Interviewer: The target is ORF030, with this sequence: MPLQLKSIDYKKLEDYIENLDDYRRELKFREYEILSNHEPINPEGGRPNIVGRPTEDQVIKLNRDHLYRRLYDVVKGTEEYLSQCDEFALELFRLKYWDKPADCNTWDNIAERYHYSKTSILRWRNAQLDKLAKKIGYL

The starting binder is this nanobody: EVQLVESGGGLVQPGGSLTLSCAASGFTFSSFGMAWYRQAPGKKRELVAYIATFGITLYMKSVKGRFTISRDNAKNSVYLQMNSLRAEDTAVYYCAAKNTRRGLEYWGQGTLVTVSS

Where do they meet?

Designer: The binder's CDR2 lies against target helices bearing Leu20, Leu82, Leu90 and Trp98, while CDR3 reaches the target's Asp22 and Asp99. All structures and outcomes here are computed, so experiments might show something different. Numbering is sequential along each chain, without an antibody scheme, and substitutions are always in the binder.

Interviewer: The first step changes Lys98 to Tyr and Arg101 to Tyr. These CDR3 residues form salt bridges with target Asp99 and Asp22, respectively. True or false: this would favor binding.

Designer: False; it is predicted to disfavor binding strongly. No reliable pose emerges, perhaps because neutral rings cannot replace both charge pairs. The starting design remains the current lead.

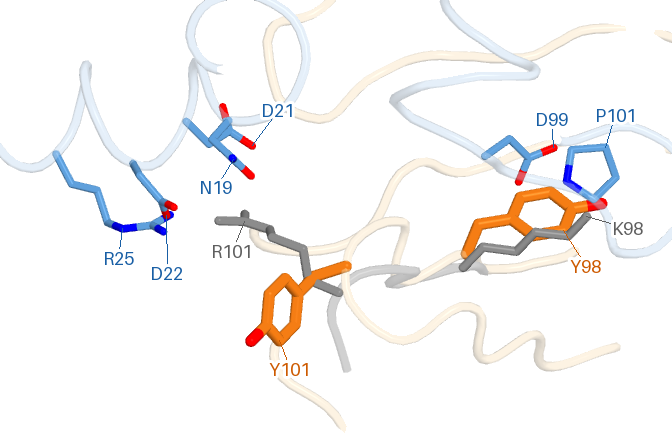
Lys98 to Tyr and Arg101 to Tyr are overlaid on the earlier pose, with old side chains gray, new ones orange, and target residues, including Asp22 and Asp99, blue. Throughout, dashed lines are the polar contacts of just the one model drawn; some don't hold up in repeat predictions, and the text doesn't count them.

Interviewer: At the same salt bridges, does binding go down after Lys98 to His and Arg101 to Asp?

Designer: Yes, predicted binding falls sharply, and the pose is uncertain. Histidine is mostly uncharged, and aspartate may repel target Asp22.

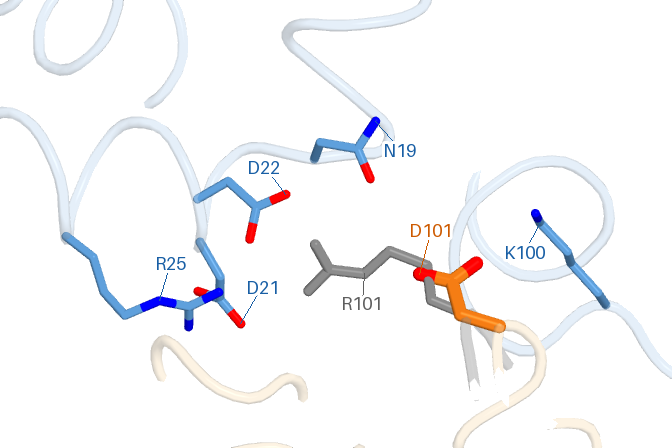
Arg101 to Asp is overlaid on the earlier pose near target Asp21, Asp22 and Arg25.

Interviewer: In CDR2, Tyr50 rests against target Arg94, Trp98 and Asp99, and Ile56 against target Leu82 and Leu90. Would you expect Tyr50 to His with Ile56 to Tyr to destabilise the complex?

Designer: Yes, it is likely much less stable, with no dependable placement. Histidine may cover too little surface, while tyrosine may crowd the leucines.

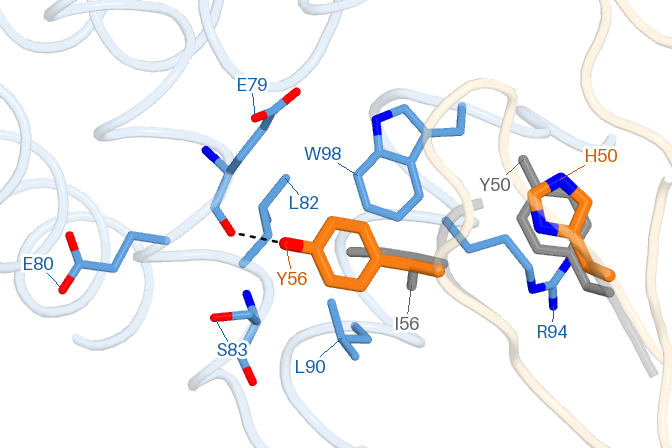
Tyr50 to His and Ile56 to Tyr appear with target Leu82, Leu90, Arg94 and Trp98.

Interviewer: Phe54 in CDR2 touches target Leu20, Arg24, Leu82 and Trp98. Thr100 in CDR3 hydrogen-bonds to the backbone of target Trp98. Does Phe54 to Met with Thr100 to Val compromise recognition?

Designer: Yes, predicted recognition suffers badly, leaving the contacts unresolved. Valine resembles threonine in shape but lacks its hydroxyl, and methionine lacks the flat ring. Either loss could matter.

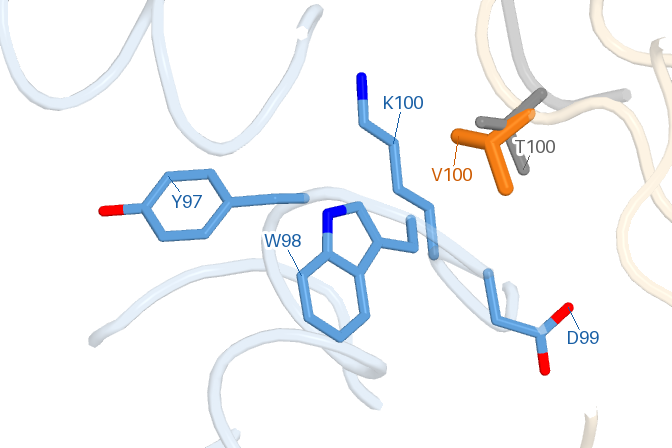
Thr100 to Val is overlaid on the earlier pose near target Trp98, Asp99 and Lys100.

Interviewer: Phe54 and Ile56 both contact target Leu82. Classify binding after Phe54 to Trp and Ile56 to Arg as increased, decreased or unchanged.

Designer: Decreased, and greatly, in the prediction. There is no convincing pose; a larger ring and a new charge may fit poorly among the target's leucines.

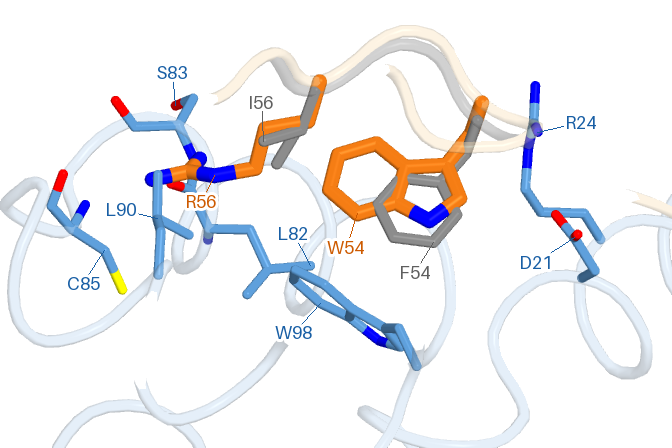
Phe54 to Trp and Ile56 to Arg are overlaid on the earlier pose near target Leu82, Leu90 and Trp98.

Interviewer: Lys98 pairs with target Asp99, and Thr100 bonds to the adjacent backbone. True or false: Lys98 to Phe with Thr100 to Ser would favor binding.

Designer: False; predicted binding is about the same, so the current lead stays. Serine keeps the backbone bond, and phenylalanine leans on target Asp99 without a salt bridge. Binder Tyr50 gains a hydrogen bond to that aspartate but loses contact with target Trp98. The lysine's charge seems dispensable in this setting.

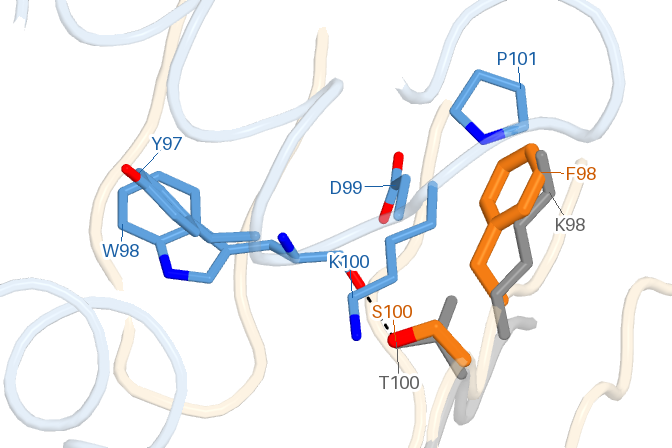
Lys98 to Phe and Thr100 to Ser appear with target Trp98, Asp99 and Lys100.

Interviewer: The binder's Tyr50 and Phe54 both touch target Trp98. After Tyr50 to Ala and Phe54 to Glu, does binding go down?

Designer: Yes, it is predicted to drop steeply, without a clear pose. Removing both rings probably strips away packing, and glutamate suits a largely nonpolar patch poorly.

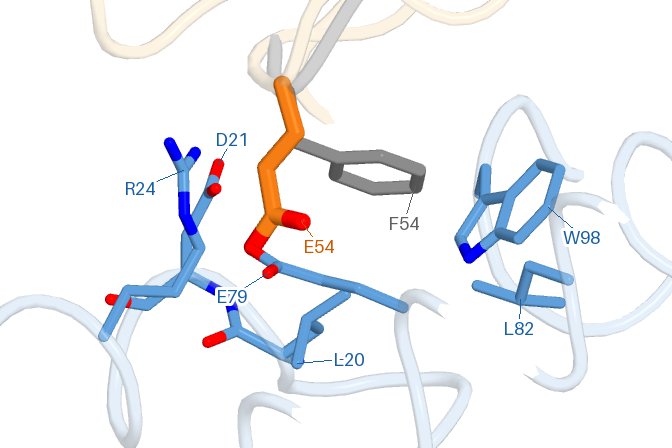
Phe54 to Glu is overlaid on the earlier pose near target Leu20, Arg24, Leu82 and Trp98.

Interviewer: Tyr50 lies against target Arg94, Trp98 and Asp99, while Arg101 pairs with target Asp22. Would Tyr50 to Phe with Arg101 to Ser destabilise the complex?

Designer: Yes, severe destabilisation is expected, and the binder's position is unclear. Serine cannot make the salt bridge, though the missing tyrosine hydroxyl could also contribute.

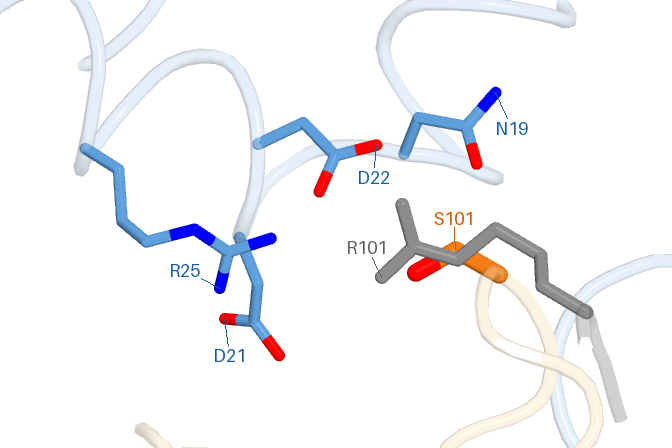
Arg101 to Ser appears with target Asn19, Asp21, Asp22 and Arg25.

Interviewer: Ile56 touches target Leu82 and Leu90, and Thr100 bonds to the target backbone. Does Ile56 to Glu with Thr100 to Pro compromise recognition?

Designer: Yes, modelled recognition is far poorer, with no trustworthy contacts. Glutamate would put charge beside leucines, while proline removes the hydroxyl and may distort CDR3.

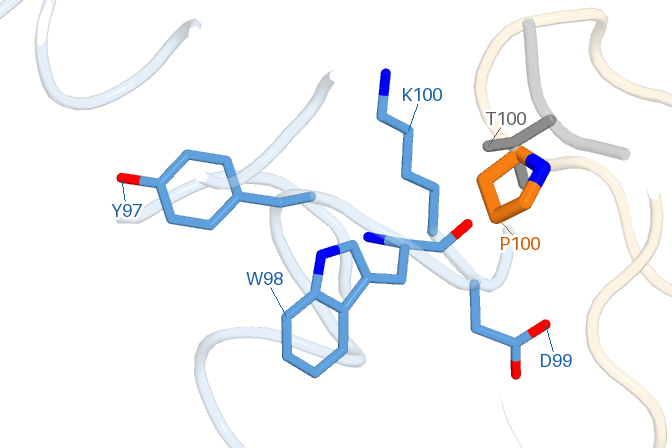
Thr100 to Pro is overlaid on the earlier pose near target Trp98, Asp99 and Lys100.

Interviewer: Leu58 in CDR2 meets target Leu90 and Arg94. Thr100, besides its backbone bond, touches target Asp99 and Lys100. How would you classify binding after Leu58 to Val and Thr100 to Ser?

Designer: Increased, by prediction, and this becomes the current lead. Valine keeps both neighbours and adds target Glu91. Serine hydrogen-bonds to the backbones of both target Trp98 and Asp99. Smaller side chains may allow a closer fit, but neither substitution can take sole credit.

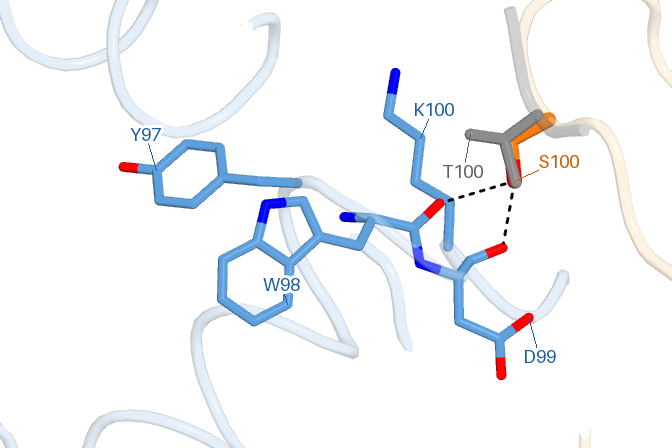
Thr100 to Ser appears with target Tyr97, Trp98, Asp99 and Lys100.

Interviewer: Ser31 in CDR1 only grazes target Arg25, while Ser100 makes those backbone bonds. True or false: Ser31 to Glu with Ser100 to Tyr would favor binding over the current lead.

Designer: False; computed binding is much worse. The pose shifts, glutamate finds no lasting partner, and tyrosine touches target Lys100 without either bond. Its hydroxyl probably sits too far out to replace serine's.

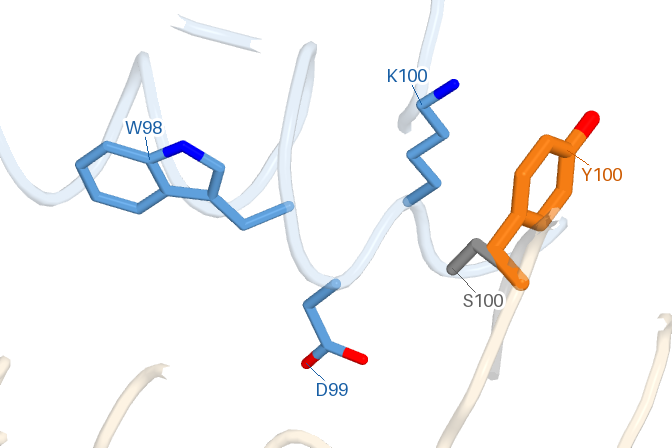
Ser100 to Tyr appears with target Trp98, Asp99 and Lys100.

Interviewer: Phe54 sits among target Leu20, Arg24, Leu82 and Trp98. Arg101 now hydrogen-bonds to target Asn19 as well as pairing with Asp22. Does binding go down after Phe54 to Trp and Arg101 to Met?

Designer: Yes, it goes far down in the prediction, with no settled pose. Methionine offers length without charge, and tryptophan may be too bulky.

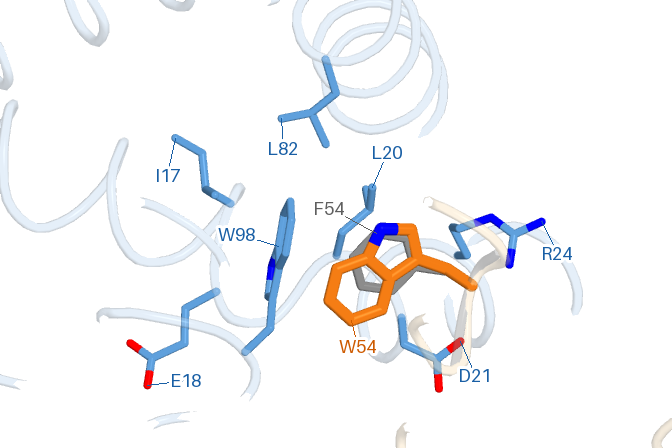
Phe54 to Trp is overlaid on the earlier pose near target Leu20, Arg24, Leu82 and Trp98.

Interviewer: Tyr50 still contacts target Arg94, Trp98 and Asp99, while Thr53 in CDR2 now just brushes target Asp21. Would you expect Tyr50 to Lys with Thr53 to Asn to destabilise the complex?

Designer: Yes, it is likely far less stable, and its arrangement is uncertain. A plausible cause is trading ring packing for a positive charge beside target Arg94, though the asparagine may contribute.

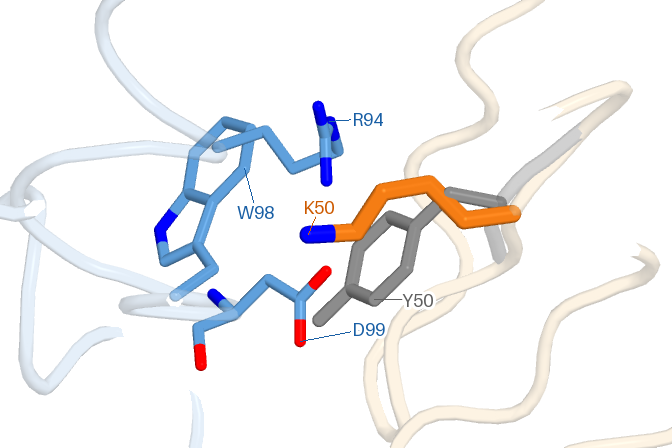
Tyr50 to Lys is overlaid on the earlier pose near target Arg94, Trp98 and Asp99.

Interviewer: Neither Ala52 in CDR2 nor Arg102 in CDR3 consistently touches the target. Does Ala52 to Asn with Arg102 to Lys compromise recognition?

Designer: No, predicted recognition improves greatly, and both join the current lead. Asn52 rests against target Trp98, and the backbone of binder Phe54 gains a hydrogen bond to target Arg24. Lys102 makes no steady contact. Asparagine may fill unused space, although this step cannot exclude an indirect effect of the lysine.

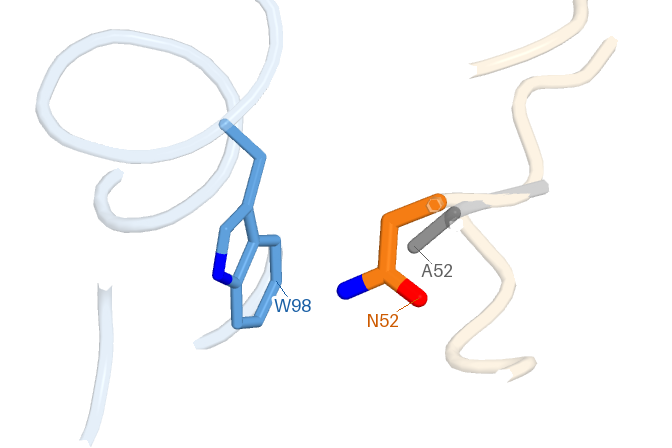
Ala52 to Asn appears with target Trp98.

Interviewer: With Asn52 on target Trp98, and Arg101 engaging target Asn19 and Asp22, classify binding after Asn52 to Leu and Arg101 to Leu.

Designer: Decreased, by a large predicted margin, with no reliable pose. Leucine cannot reproduce arginine's polar bonds, and may also fit poorly at position 52.

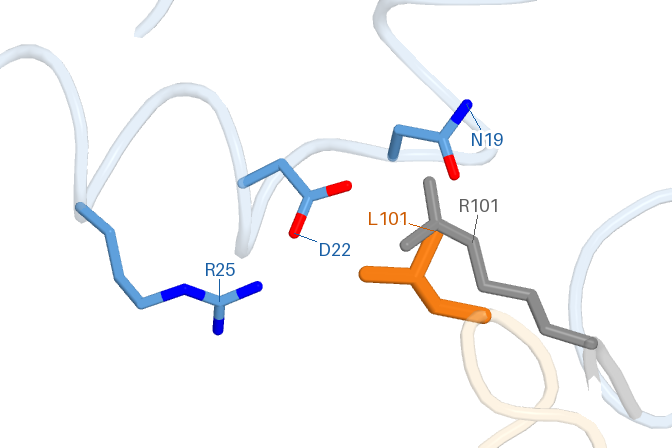
Arg101 to Leu appears with target Asn19, Asp22 and Arg25.

Interviewer: Val58 touches target Leu90, Glu91 and Arg94, and Arg101 has the same partners as before. True or false: Val58 to Ile with Arg101 to Lys would favor binding.

Designer: False; predicted binding is essentially unaffected, and the current lead stays. Both new residues keep the old contacts, and lysine adds a salt bridge to target Asp21. Preserving the chemistry probably explains the tolerance, though the extra bridge brings no evident net gain.

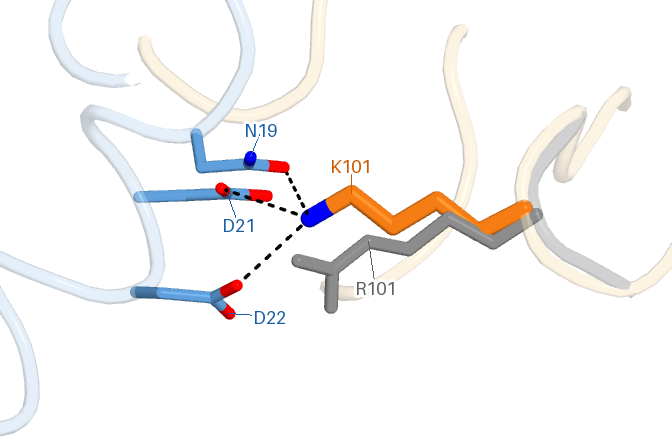
Arg101 to Lys appears with target Asn19, Asp21 and Asp22.

Interviewer: Which design is best overall?

Designer: The one carrying Ala52 to Asn, Leu58 to Val, Thr100 to Ser and Arg102 to Lys. It is predicted to bind far better than the start, with a confidently modelled interface.

Its sequence is: EVQLVESGGGLVQPGGSLTLSCAASGFTFSSFGMAWYRQAPGKKRELVAYINTFGITVYMKSVKGRFTISRDNAKNSVYLQMNSLRAEDTAVYYCAAKNSRKGLEYWGQGTLVTVSS

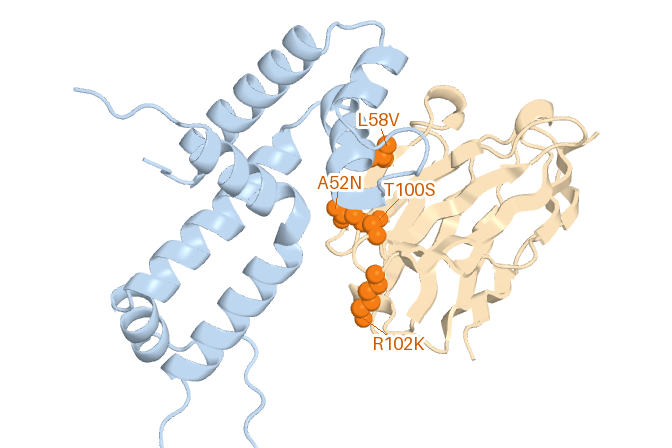
The final complex shows the target pale blue and the binder pale orange, with side chains that differ from the start as orange spheres.

Interviewer: What does this target want from a binder?

Designer: The predictions favor a CDR2 that surrounds target Trp98 and the nearby leucines, using aromatic Tyr50 and Phe54, compact Asn52, nonpolar Ile56, and valine or isoleucine at 58. Thr53 adds a hydrogen bond to target Asp21. From the framework, Leu47 meets target Arg94 and Lys64 pairs with target Glu87.

In CDR3, they favor a small hydroxyl side chain at 100 for the target backbone, and arginine or lysine at 101 for target Asn19 and Asp22. Charge at binder position 98 appears less essential.

Because substitutions come in pairs, individual preferences remain inferences. Still, the predictions argue against charges at 50, 54 or 56, resizing the CDR2 rings, a bulky or nonpolar residue at 100, and losing the positive charge at 101.